# A nanobody against a SAM domain

The target is a SAM domain-containing protein from Euteleostomi.

Target sequence: VAEVKEPCSLPMLSVDMENKENGSVGVKNSVENGRPPDPADWAVMDVVNYFRTAGFEEQANVFQEQEIDGKSLLLMTRNDVLTGLQLKLGPALKIYEYHVKPLQTKHLKNSSS

Starting nanobody, numbered sequentially: EVQLQASGGGLVQAGGSLRLSCAASRSISGSIRLGWYRQAPGKQRELVASILGKAVTDYPDSVKGRFAISRDNAENTVYLQMNSLKPEDTAVYYCNTIYADYREFWGQGTQVTVSS

A model of the two together, with the target as the first chain:
């Protein structure tokens, strides 16, 4: 029984895939859009700014406090997010389900092993 | 080629405490996750404690409140403080680390035996 549930069927990201407004800084490559395209290359402040733009300004401060860069973000488990960051459960669930998990999934697909 | 040396195990009475140490041959400042796992005979290895980034910690319910992981980057050492030990905590305890290049290294383990 292969129940591979594909998340591509629903825009459960009611918040916004387009919170990345491209075009604020000329028409150059993604390197000049403020953060690297691969989350694995994000510095701590890239991670913090990602979550601020996504509407998690208070919670983004915790990522800065804990010095979570992109490589750490991609290694975080569900429990790291839900309990380890000591955030309120509601925001933590949204951060994990709509952001951390999708970023990790995208990275795995791009790295192809 | 990072060597991890776990130590501090032994025989202890139920209710007692132990502090495990894991010394690394390379700076742990570059590690993104440090952890302690344990394996009892006939069981799978299970996470006991992990620390990611500066202080993001994770513990299973079975040890939460009794065990505390910490890191000392200057000494290249990660610790596991184990309090209120129970016979069910009897196992070989292994430390592990994942560095920023995602390479993972394991120590050989140290035996902890908790007698009732």

All structures and binding effects here are computed rather than measured, and may be mistaken.

## Around the target's Gln66 and Glu67

We begin with G30R + K54R + A55S + I98R, and computed binding holds about level. Binder Arg30 and Arg54 form salt bridges with target Glu67, which Lys54 merely rested against, and Ser55 adds a hydrogen bond to target Gln66. Binder Arg98 settles on target Leu75 as binder Tyr102 leaves it. The new pairings bring no clear net gain, so the start remains our working design.

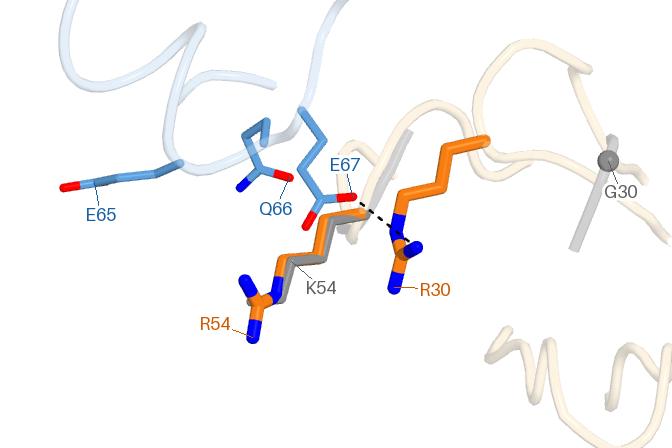
K54R and G30R near target Glu65, Gln66 and Glu67, with old side chains gray, new ones orange and target residues blue. Dashes in these pictures mark polar contacts in a single prediction; a bond that most other predictions lack is treated as absent in the text.

## The stretch from Lys71 to Leu85

With R33I + V56W, computed binding drops sharply, and no reliable pose emerges. Binder Arg33 was pairing with target Asp80 and hydrogen bonding to the target's Leu75 backbone; isoleucine can do neither. Binder Val56 lay against target Gln66, Asp80, Gly84 and Leu85, where tryptophan may be too large. Either change could be responsible.

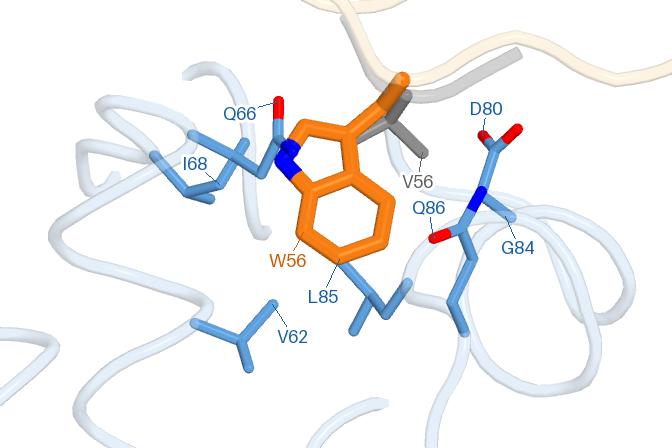
V56W overlaid on the earlier pose, among target residues including Gln66, Asp80, Gly84 and Leu85.

A55I + Y102F is predicted to destabilize the complex severely, leaving its arrangement uncertain. Binder Ala55 had a backbone hydrogen bond to target Gln66, and Tyr102 leaned on target Leu75. Phenylalanine keeps the ring, so a bulky, nonpolar Ile55 is the likelier difficulty, though the pair cannot be separated.

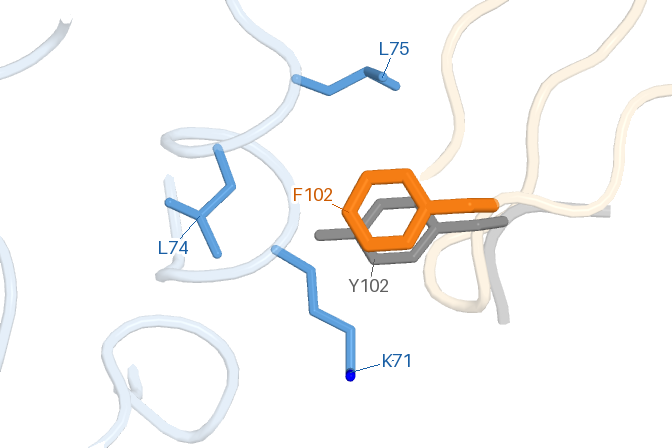
Y102F overlaid on the earlier pose, beside target Lys71, Leu74 and Leu75.

Next comes S50K + D58Y, and computed binding falls a long way. Locally, the chemistry looks attractive: binder Lys50 gains a salt bridge to target Asp80, and Tyr58 replaces a nearby negative charge with a ring against target Asn79. But binder Arg33 loses its bonds to both Asp80 and the Leu75 backbone. The lysine may be displacing a better partner.

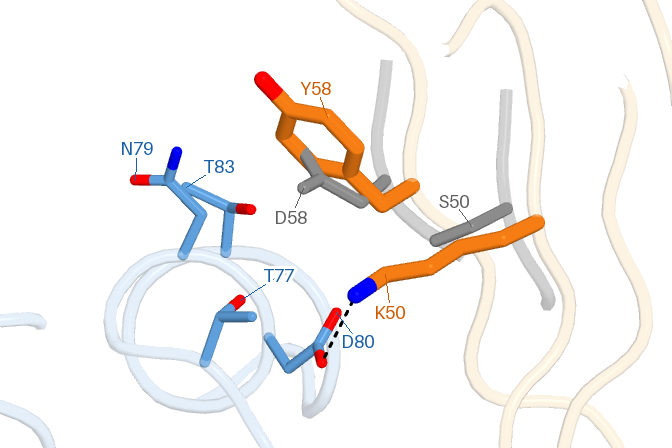
D58Y and S50K near target Thr77, Asn79, Asp80 and Thr83.

## Both sides of the binding site

K54T + A100Y strongly destabilizes the predicted complex. Binder Tyr100 keeps alanine's contact with target Lys71 and also reaches target Ala40. Meanwhile, Thr54 gives up lysine's hold on target Gln66 and Glu67, and binder Ala55 loses its backbone bond to Gln66. Loosening that edge of CDR2 probably outweighs the extra packing.

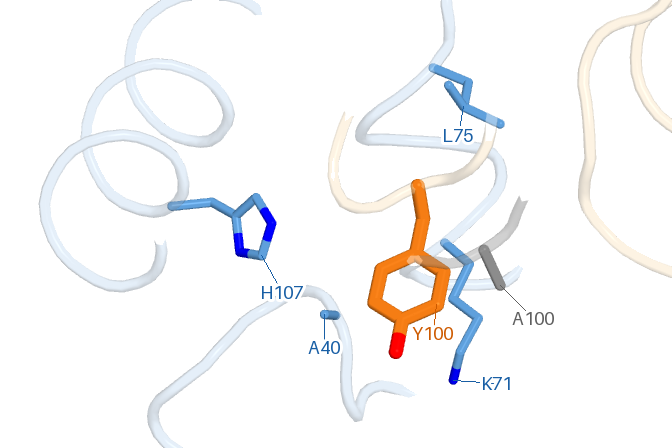
A100Y with the old binder overlaid on the new pose, near target Ala40, Lys71, Leu75 and His107.

For I32L + A55M + D58H + Y102I, computed binding is far lower, with no dependable pose to inspect. Binder Ile32 only grazed target Leu75, and His58 removes a negative charge near target Asp80. Crowding by Met55 beside target Gln66, or losing the Tyr102 ring from Leu75, could explain the fall.

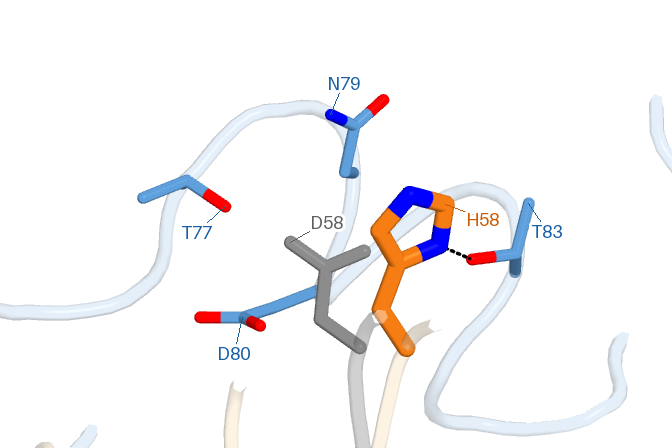
D58H beside target Thr77, Asn79, Asp80 and Thr83.

Computed binding also plunges with I32Y + K54Q + T57N + A100Y, and the binder's placement is unresolved. Glutamine removes the binder's positive charge beside target Glu67, while tyrosines add bulk near target Leu75 and Lys71. Binder Thr57 had hardly touched target Gly84. We cannot single out a cause.

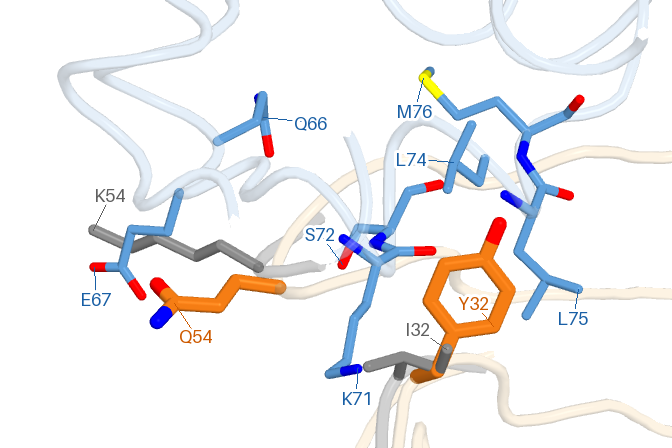
K54Q and I32Y overlaid on the earlier pose, near target Gln66, Glu67, Lys71 and Leu75.

## CDR2 and the neighboring loops

G53A + A55T is predicted to stabilize the complex and becomes the working design. Binder Gly53 only brushed target Gln66 and Ile68; alanine now packs against Gln66. Thr55 keeps the backbone hydrogen bond to Gln66 and adds another through its side chain. Between them, binder Lys54 alters its backbone bonding to Gln66 and gains a salt bridge with target Glu67. Together, these small additions seem to seat the loop more snugly.

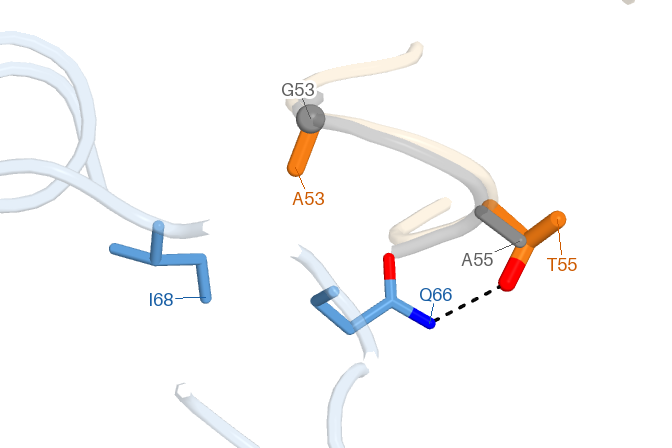
G53A and A55T beside target Gln66 and Ile68.

L52G + Y99K sends computed binding steeply down, without a credible pose. Binder Leu52 covered target Ser72, Leu75 and Met76, whereas Tyr99 scarcely met Leu75. Glycine strips away that hydrophobic cover and makes the loop more flexible, so it is the more obvious suspect.

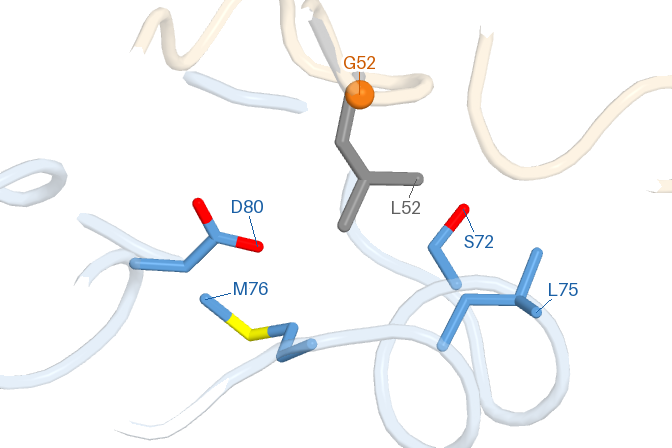
L52G overlaid on the earlier pose, facing target Ser72, Leu75, Met76 and Asp80.

With I32Y + K54R, we see a large predicted destabilization. Binder Tyr32, like isoleucine, only skims target Leu75. Arg54 stays against target Gln66 and Glu67 and bonds to the Glu65 backbone, but lacks lysine's salt bridge. That loss may matter, although arginine made the bridge in our first design, and tyrosine could be contributing too.

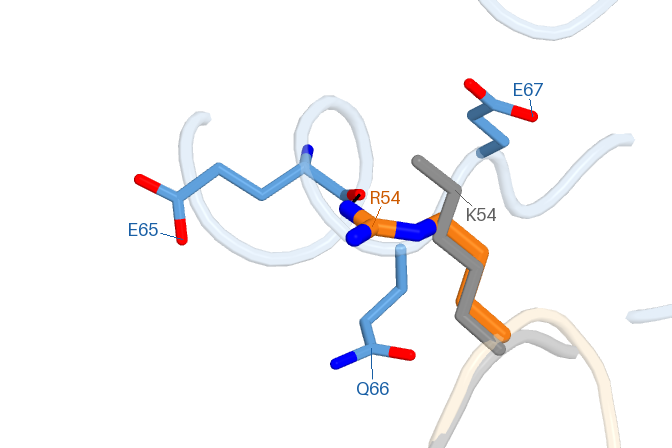
K54R near target Glu65, Gln66 and Glu67.

I32L + R33S lowers computed binding drastically and yields no trustworthy pose. At binder position 32, the swap is conservative and contact was marginal. Ser33, however, is too short and uncharged to replace arginine's links to target Asp80 and the Leu75 backbone. Here again, losing those links accompanies a large fall.

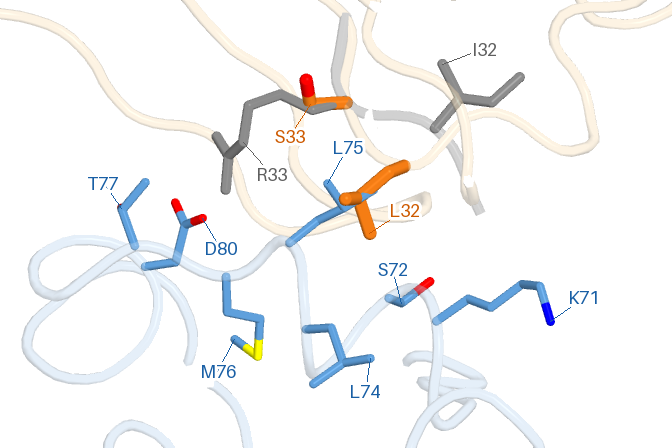
R33S and I32L overlaid on the earlier pose, near target Leu75, Thr77 and Asp80.

The design L52T + A53F + T55F + V56N is predicted to be far less stable as a complex, with no clear docking arrangement. Polar residues replace binder Leu52 and Val56, which packed on target Met76 and Leu85 respectively. Large rings replace the small residues beside target Gln66, removing the Thr55 hydroxyl. Both poorer packing and crowding are plausible.

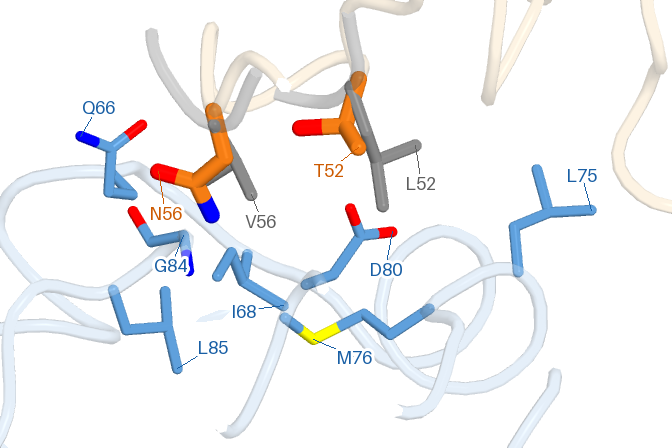
V56N and L52T overlaid on the earlier pose, near target Gln66, Leu75, Met76, Asp80 and Leu85.

## The surface around Leu75

With L52I + Y102F, computed binding goes up, and we carry both changes forward. Binder Ile52 covers the same target Ser72, Leu75 and Met76 as leucine. Phe102 stays on Leu75 but drops the hydrogen bond that tyrosine makes to the target's Leu74 backbone in the previous working design. The contacts don't explain the gain, though they suggest that hydroxyl is dispensable. Y102F's earlier setback may therefore reflect its partner, A55I.

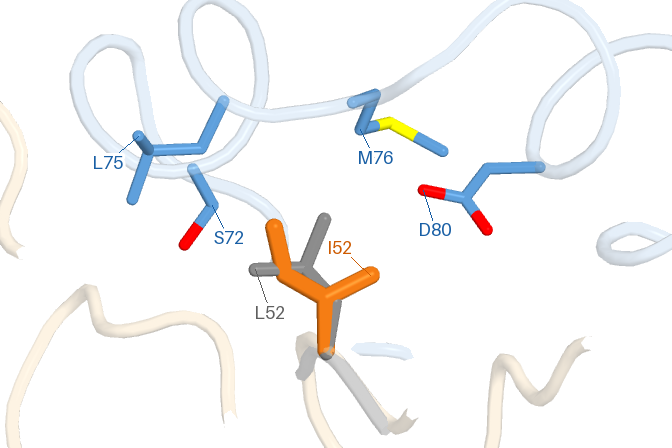
L52I against target Ser72, Leu75, Met76 and Asp80.

T57S + Y99F greatly destabilizes the modelled complex. Binder residue 57 trades a glancing contact with target Gly84 for one with Asp80, and residue 99 loses its faint touch on target Leu75. Elsewhere, binder Ile32 moves onto target Lys71, Ser72 and Leu75, while binder Ser31 loses its packing on Lys71 and its hydrogen bond to target Asp69. The cost may come indirectly, through CDR1.

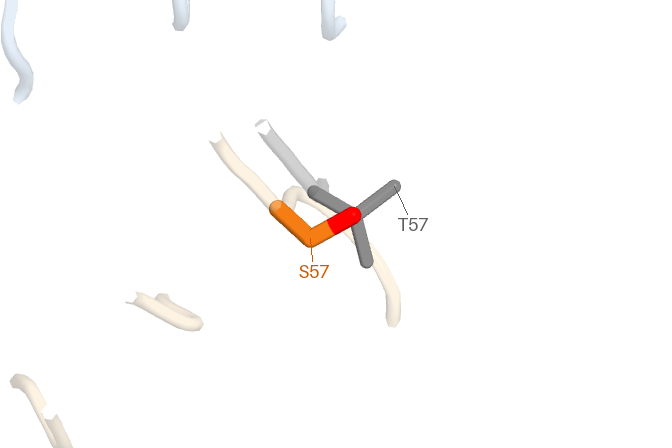
T57S, with no target residue close enough to be drawn.

Under S31Q + I52Y, computed binding goes far down and the pose becomes uncertain. Binder Ser31 was bonded to target Asp69, and the longer glutamine may not fit that spacing. Tyrosine may likewise overfill the space that binder Ile52 occupied against target Ser72, Leu75 and Met76.

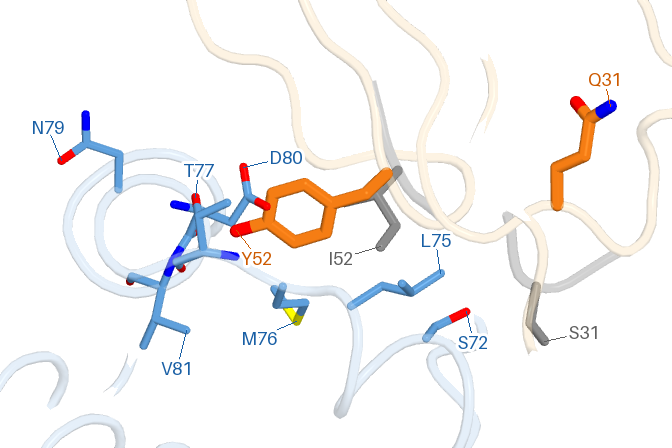
I52Y and S31Q overlaid on the earlier pose, near target Ser72, Leu75, Met76 and Asp80.

I28S + I32S + L34S + I98K is predicted to stabilize the complex, giving a new working design. All four binder positions turn polar, yet 28 and 34 still make no steady target contact, and 32 and 98 still just graze target Leu75. Their neighbors shift instead. Binder Ser31 packs on target Ser72, Arg33 on Leu75, and the Ala100 backbone bonds to target His107, while Phe102 leaves Leu75. Perhaps the loops settle differently, but no single change can take the credit.

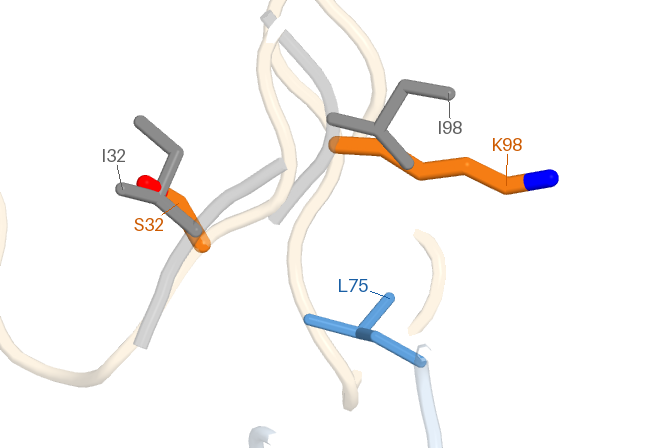
I98K and I32S beside target Leu75.

## The whole interface

That design is the best overall, with computed binding far above the start and a confidently predicted interface. It carries I28S + I32S + L34S + L52I + G53A + A55T + I98K + Y102F.

Final sequence: EVQLQASGGGLVQAGGSLRLSCAASRSSSGSSRSGWYRQAPGKQRELVASIIAKTVTDYPDSVKGRFAISRDNAENTVYLQMNSLKPEDTAVYYCNTKYADFREFWGQGTQVTVSS

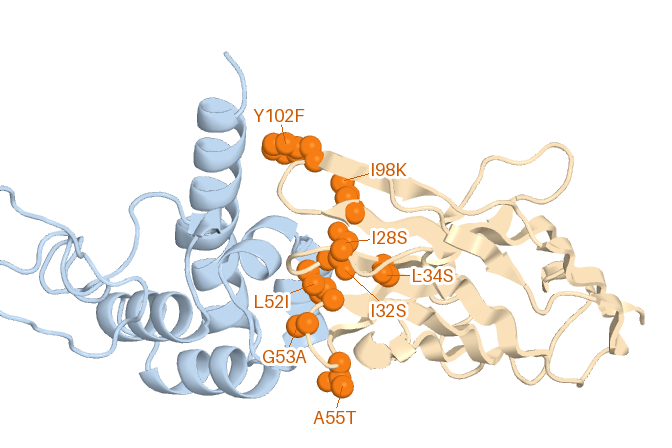
The final complex, with the target pale blue, the binder pale orange and side chains that differ from the start as orange spheres.

So what does this target want? The predictions favor arginine at binder position 33 to pair with target Asp80, and a medium-sized hydrophobic residue at 52 over target Ser72, Leu75 and Met76. Along CDR2, they favor a small Ala53 against target Ile68, Lys54 pairing with Glu67, Thr55 hydrogen bonding to Gln66, and a compact Val56 against Gln66, Asp80 and Gly84.

In CDR1, a short Ser31 suits hydrogen bonding to target Asp69 and Ser72. In CDR3, Ala100 meets target Lys71, Leu75 and His107, while the Phe102 ring ends up against His107, Leu108 and Ser111.

Since changes always came in groups, these preferences are inferences. The predictions argue against bulky residues at binder positions 52, 53, 55 and 56, against stripping the side chain from 52 or the positive charge from 33 or 54, and against adding a salt bridge at the expense of the one Arg33 already makes.